# Mutating a minibinder against glutathione peroxidase

The target is a glutathione peroxidase from Pseudomonadota: MRILLLSLLALGFVMTTAHAKTAYDFSFQSIDGENLPLSKFKGQAILVVNTASFCGFTKQYDGLQALWDTYRDKGLVVLGVPSNDFGKQEPGTENEIKEFCEVNFNINFPMTEKTVVKGKEAHPFYKWAKQELGFVAAPKWNFHKYLIDGDGNLVDWFATTTSPSSSKVQKQVEAILPR

The starting binder has 68 residues: SKDRIAFREEILEHLNNGEEVDKKGIVNQLYQFLEAVKKSIESGSDEVEENMIMLILIKRIFEILAQQ

Backbone model:
């Protein structure tokens, strides 16, 4: 009876952990062509933002850089994910995207290669995020934001229309920073 | 495309709910949508219904923003 009880608890625990996915199960390629597993950022919050260089919302790059400058030493990663999926507003190569962001907005937060973020061919991270939070929370345009806590859990999202400089974004980021 | 319509409906929903929005970004993006509609019409595109829906939504968004 004791061995049976311990086996049931161990099996239940293993099955629960074996079925739960976190952001750390996913990997991108960096804009420089290197492997970028999200597990690299374990213990840090991650703000994942799909971006486009020709979008009407490109002023949000300033707010994203400011978040990065303010919180990078406090456990926030700002991760830019360039995508051409909305309005074809990211047609350039990785080098052109990188140059645009550096020259026009002084961006130095990490960025991925150009990535598909919606539909059947979406990157596994974006498929997972849509499954976790549903269609209402999924990207509908450029500069949509997913927030991941320091344990890799998808804990919040912000629409394109929510500026990264808003008190809403700053408040939610501060609530989940490691401290 | 259907993405543009869905996004414009999201903008309207957030404005009607009184959410704080990036108004400057919305205006900039709406002008880009207008330019795309203009090019679609000038090219003789058969996207007439989509263009009409987009124009109605854009007009409504500008009207709400002008009231603020």
């Amino acid at each position: 009876m004791r061995i049976l009880l311990l086996s049931l608890l161990a099996l239940g625990f293993v099955m629960t952990t074996a079925h739960a996915k976190t952001a750390y199960d996913f990997s991108f390629q960096s804009i420089d062509g290197e492997n970028l597993p999200l597990s690299k950022f374990k213990g840090q919050a991650i703000l994942v933002v799909n971006t486009a260089s020709f979008c009407g919302f490109t002023k949000q790059y300033d707010g994203l850089q400011a978040l990065w400058d303010t919180y990078r030493d406090k456990g926030l990663v700002v991760l830019g994910v360039p995508s051409n999926d909305f309005g074809k507003q990211e047609p350039g190569t990785e080098n052109e995207i990188k140059e645009f962001c550096e020259v026009n907005f002084n961006i130095n937060f990490p960025m991925t290669e150009k990535t598909v973020v919606k539909g059947k061919e979406a990157h596994p991270f974006y498929k997972w995020a849509k499954q976790e939070l549903g269609f209402v929370a999924a990207p509908k345009w450029n500069f949509h934001k997913y927030l991941i806590d320091g344990d890799g859990n998808l804990v919040d999202w912000f629409a394109t229309t929510t500026s990264p400089s808003s008190s809403k974004v700053q408040k939610q980021v501060e609530a989940i920073l490691p401290r | 495309s259907k993405d543009r319509i869905a996004f414009r409906e999201e903008i309207l929903e957030h404005l009607n709910n009184g959410e704080e929005v990036d108004k400057k970004g919305i205006v900039n993006q709406l002008y880009q949508f207008l330019e795309a509609v203009k090019k679609s019409i000038e090219s003789g595109s058969d996207e007439v219904e989509e263009n009409m829906i987009m124009l109605i939504l854009i007009k409504r968004i500008f009207e709400i923003l002008a009231q603020q």

The site consists mostly of target loops, which present aromatic Phe57, Phe86 and Trp141, positively charged Lys118 and Lys140, and polar Gln60, Gln89 and Thr161. All structures and outcomes here are computed, and none has been checked by experiment. Each round mutates the best design so far, called the reference, and is judged against it.

## Round 1

What happens with histidine in place of the binder's Asp3? The variant is predicted to bind far worse. Aspartate rests against target Phe86 and forms a salt bridge with Lys118, while the mutant has no reliable pose. Histidine, mostly neutral, probably cannot replace that charge.

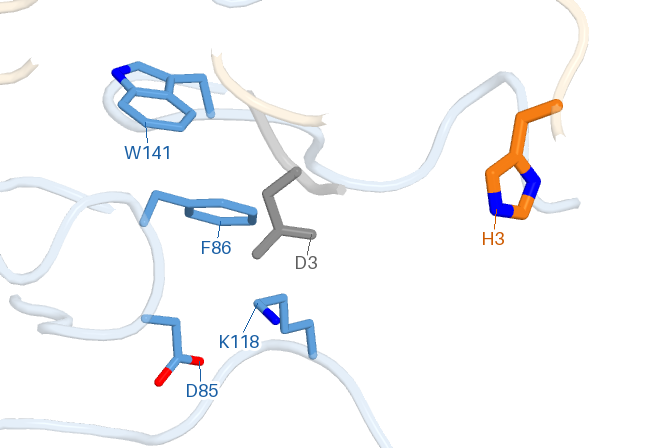
Histidine (orange) in place of Asp3 (gray), overlaid on the reference pose, with target Phe86, Lys118 and Trp141 in blue. These views use one predicted model apiece and draw its polar contacts as dashes; the text follows the consensus of the predictions, so the two can differ.

## Round 2

How about alanine in place of Val21, leucine in place of Asp22 and histidine in place of Gln32? The predicted effect is strongly negative, and the binder cannot be placed with confidence. In the reference, Val21 touches target Thr161, Asp22 hydrogen-bonds to target Gln60, and Gln32 bonds to target Gln89 and the backbone of Phe54 and Gly56. Disturbing any of these could be responsible.

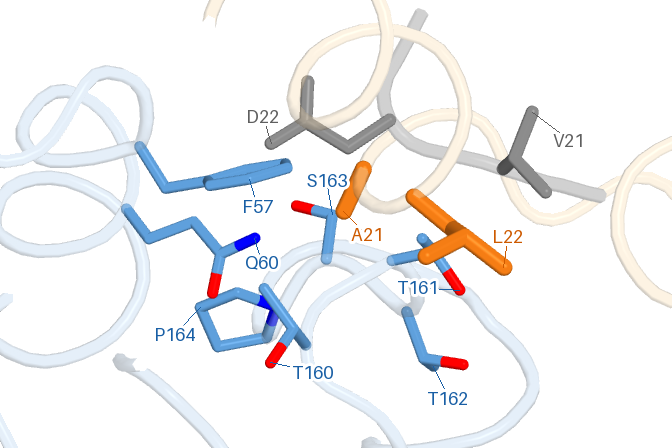
Leucine and alanine in place of Asp22 and Val21, overlaid on the reference pose near target Phe57, Gln60 and Thr161.

## Round 3

What of glycine in place of Ala6, alanine in place of Ile11 and valine in place of Ile26? Predicted binding is much worse, with no dependable pose. Ala6 and Ile11 only graze the target, but Ile26 sits against its Phe57 and Thr161. Valine may leave a gap there, or glycine may loosen the first helix.

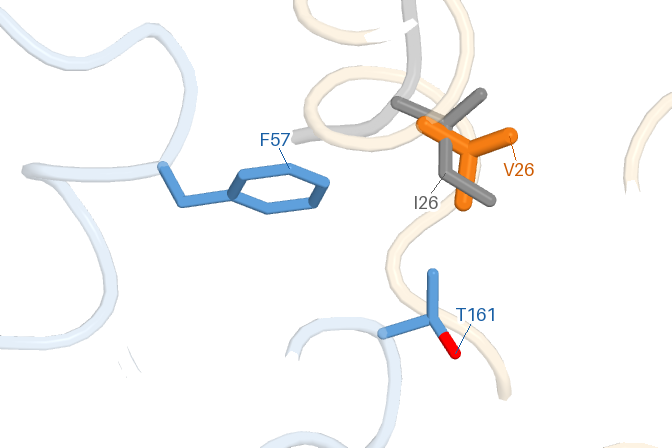
Valine in place of Ile26, beside target Phe57 and Thr161.

## Round 4

What follows from glutamine in place of Glu20, phenylalanine in place of Asn28 and asparagine in place of Gln29? A large negative effect is predicted, and the pose becomes uncertain. Glu20 is peripheral, but Asn28 and Gln29 hydrogen-bond to the target's Gly56 backbone, and Gln29 also to its Trp141. A phenyl ring cannot make such bonds, and the shorter asparagine may not reach.

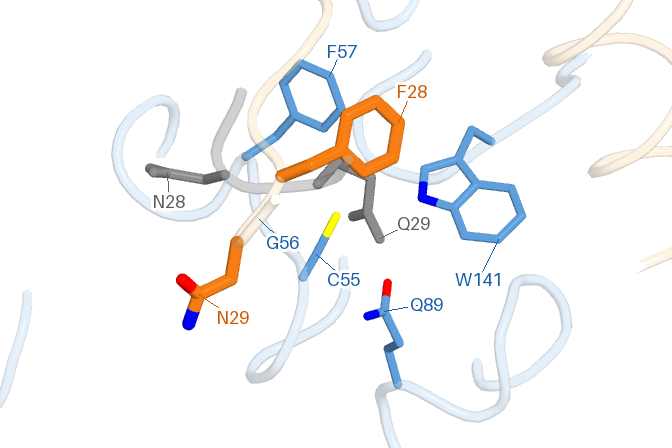
Phenylalanine and asparagine in place of Asn28 and Gln29, overlaid on the reference pose near target Gly56 and Trp141.

## Round 5

How does the binder fare with glutamate in place of Ala6, valine in place of Glu10 and leucine in place of His14? It is predicted to bind far worse. Glu6 gains a salt bridge to target Lys118, but Asp3 loses its own. Also gone are position 10's bridge to target Lys140, His14's hydrogen bond to target Thr161 and Arg4's contact with target Trp141. The gains apparently fail to cover the losses.

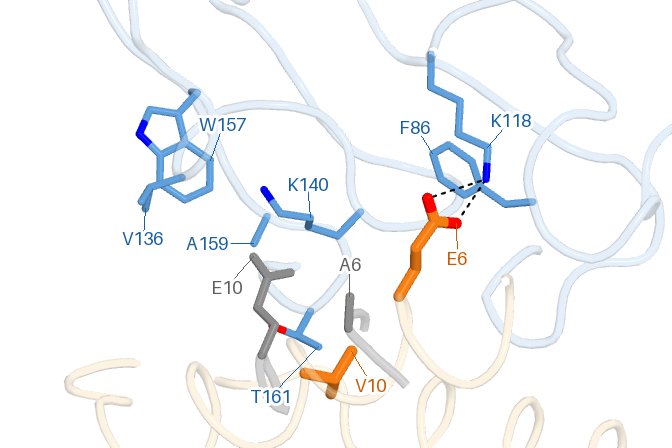
Glutamate and valine in place of Ala6 and Glu10, with target Phe86, Lys118 and Lys140.

## Round 6

And tyrosine in place of Asp22, alone? The predicted effect is sharply negative, leaving no trustworthy pose. This binder loop residue lies against target Phe57, bonds to Gln60 and pairs backbone to backbone with Thr161. A bulky ring may disrupt that arrangement.

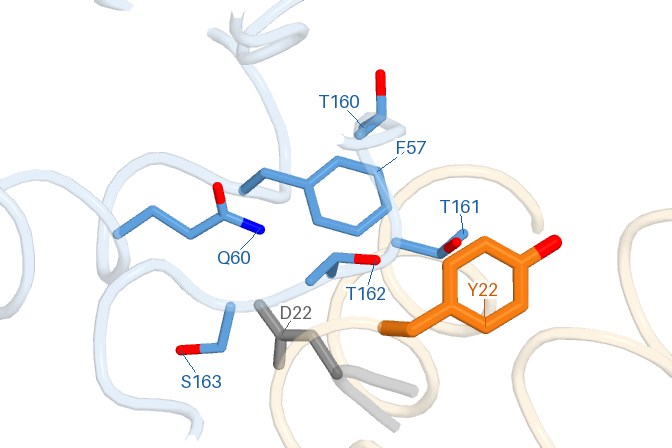
Tyrosine in place of Asp22, overlaid on the reference pose near target Phe57, Gln60 and Thr161.

## Round 7

What does glutamate in place of Asp22 do? It too is predicted to bind far worse, with its placement unresolved. The charge stays and the side chain grows by one carbon, so the fit against target Phe57 and Gln60 seems to depend on aspartate's precise geometry.

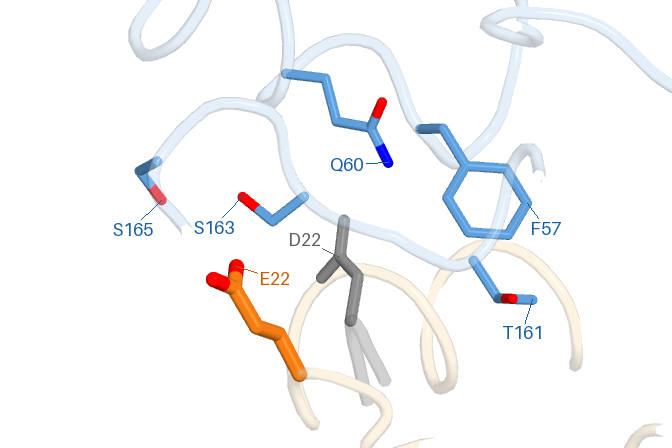
Glutamate in place of Asp22, overlaid on the reference pose near target Phe57, Gln60 and Ser163.

## Round 8

What comes of glutamine in place of Glu10, valine in place of Ala36 and glutamine in place of Met54? This design is predicted to bind better and becomes the reference. Gln10 still touches target Lys140, without the salt bridge, and the binder's Phe7 now meets that lysine too. Positions 36 and 54 make no lasting target contact before or after. No single mutation can take the credit.

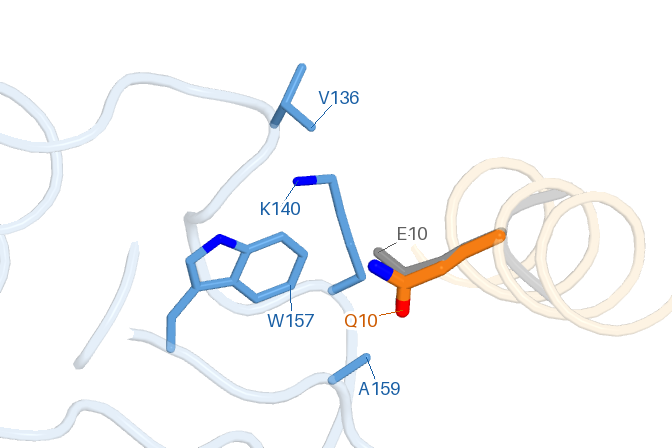
Glutamine in place of Glu10, with target Val136, Lys140 and Trp157.

## Round 9

What about glutamine in place of Arg8? The predicted effect is positive, and the mutation is carried forward. Neither side chain at this first-helix position consistently touches the target, so contacts do not explain the gain.

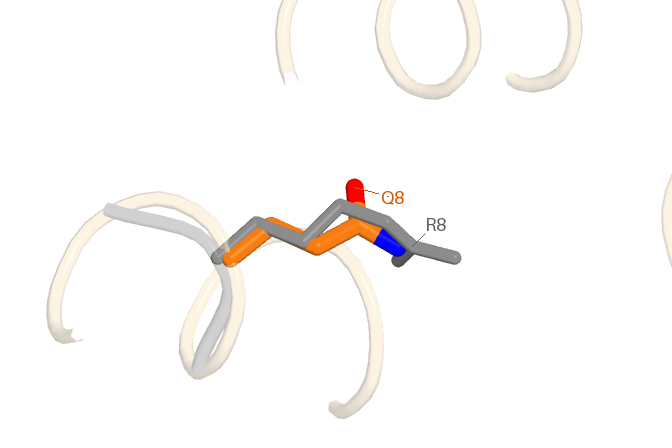
Glutamine in place of Arg8, with no target residue near enough to draw.

## Round 10

Where do glutamate in place of Gln10, alanine in place of His14 and isoleucine in place of Val37 lead? Predicted binding is about the same, so the reference stands. Glu10 stays against target Lys140, and position 37 stays off the interface. Ala14 only brushes target Thr161, suggesting that histidine's hydrogen bond there is dispensable.

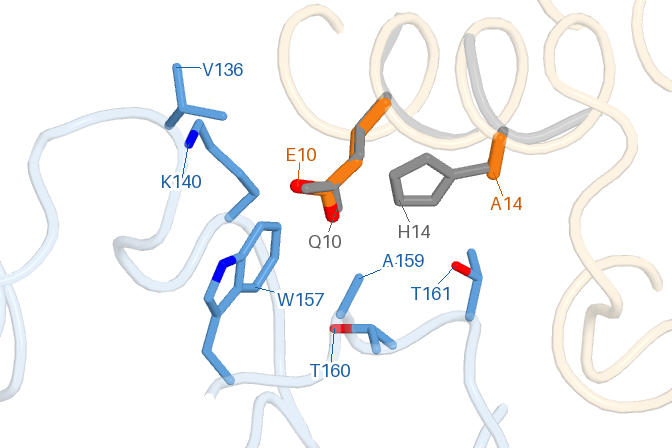
Glutamate and alanine in place of Gln10 and His14, with target Lys140 and Thr161.

## Round 11

What happens with valine in place of Asp3, glutamate in place of Phe7 and histidine in place of Gln29? The design is predicted to bind much worse. Val3 cannot form the salt bridge to target Lys118. Phe7 nestles among target Phe57, Lys140, Trp141, Thr160 and Thr161, whereas glutamate retains only Trp141. His29 still bonds to that tryptophan, but it and Asn28 lose their bonds to target Gly56. Lost packing and lost polar bonds probably both contribute.

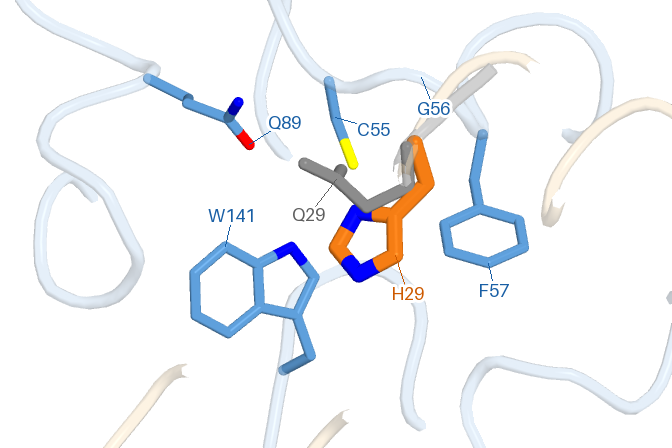
Histidine in place of Gln29, with target Gly56, Phe57 and Trp141.

## Round 12

How about asparagine in place of Asp22, leucine in place of Gln29 and tryptophan in place of Gln32? The predicted effect is heavily negative, and no credible pose emerges. Both glutamines reach from the second helix to hydrogen-bond with the target backbone, which their more hydrophobic replacements probably cannot reproduce. Removing Asp22's charge may also matter.

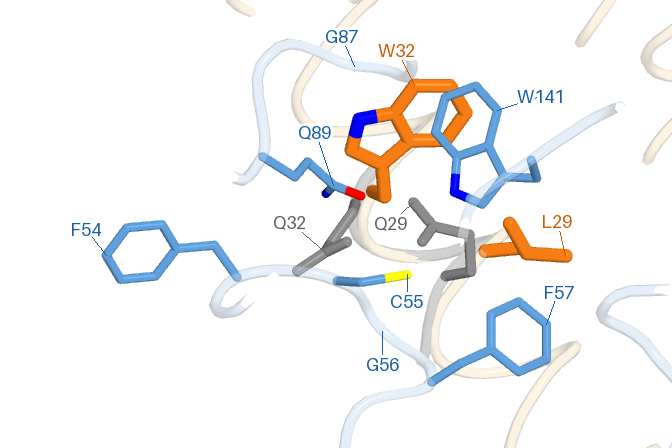
Leucine and tryptophan in place of Gln29 and Gln32, overlaid on the reference pose near target Phe54, Gly56 and Gln89.

## Round 13

What does glutamate in place of Gln10 do by itself? The predicted effect is roughly neutral, and the reference keeps glutamine. The salt bridge to target Lys140 returns without evident benefit, perhaps because water competes for both charges. This hints that round 8 owes its gain to Val36, Gln54 or both.

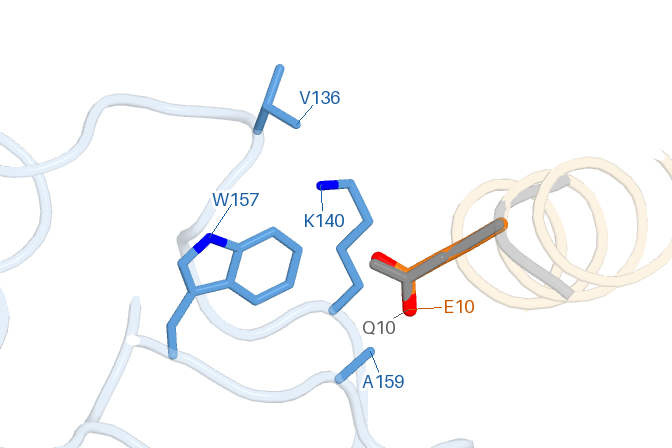
Glutamate in place of Gln10, with target Val136, Lys140 and Trp157.

## Round 14

What of tyrosine in place of Phe7, alanine in place of Gln10 and tryptophan in place of Asp22? Far worse binding is predicted, with no settled pose. Tryptophan near target Gln60 is a plausible cause, given rounds 6 and 7. Adding a hydroxyl to the closely surrounded Phe7, or trimming the contact with target Lys140, could also cost.

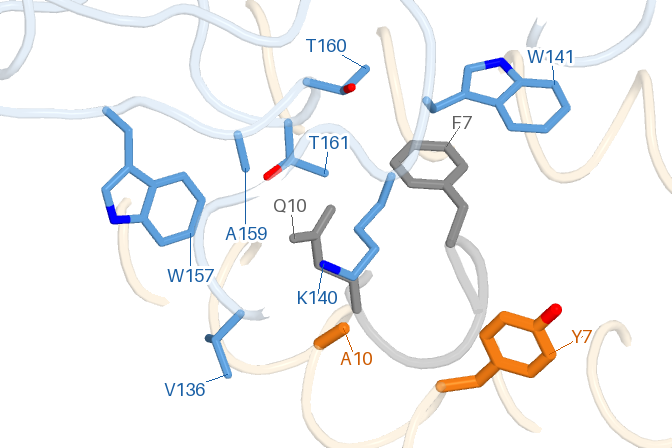
Tyrosine and alanine in place of Phe7 and Gln10, overlaid on the reference pose near target Lys140, Trp141 and Thr160.

## Round 15

What results from tryptophan in place of Phe7, serine in place of Glu20 and arginine in place of Gln29? The variant is predicted to bind far worse and cannot be reliably positioned. Glu20 merely skims target Thr161, whereas Phe7 and Gln29 both press against target Phe57 and Trp141, where larger side chains may not fit.

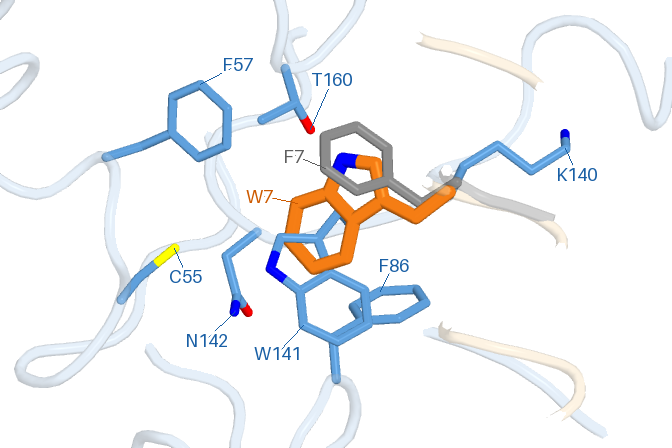
Tryptophan in place of Phe7, overlaid on the reference pose near target Phe57, Lys140 and Trp141.

## What does this target want?

The best design comes from round 9 and is predicted to bind far better than the start. It carries Gln8, Gln10, Val36 and Gln54: SKDRIAFQEQILEHLNNGEEVDKKGIVNQLYQFLEVVKKSIESGSDEVEENMIQLILIKRIFEILAQQ

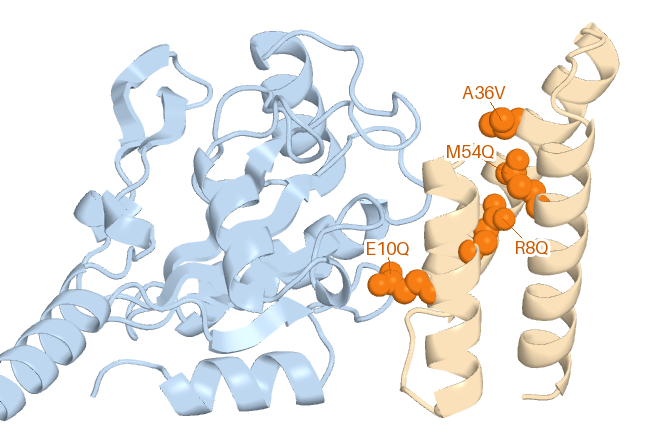
The final complex, with the target pale blue, the binder pale orange and the mutated side chains as orange spheres.

The predictions favor aspartate at binder position 3, paired with target Lys118, and at position 22, beside target Gln60, where even glutamate fares badly. Single mutations support both choices.

They also favor hydrophobic Phe7 and Ile26 against target Phe57 and Thr161, and the amides of Asn28, Gln29 and Gln32 along the target backbone around Gly56, although these residues change only in combinations. The binder's Phe33 adds contact with target Trp141 but goes untested.

Position 10 accepts glutamine or glutamate, and the predicted gains seem to come from outside the interface. The predictions thus favor exploring those outer positions, while avoiding resized central side chains or the loss of hydrogen bonds to the target backbone.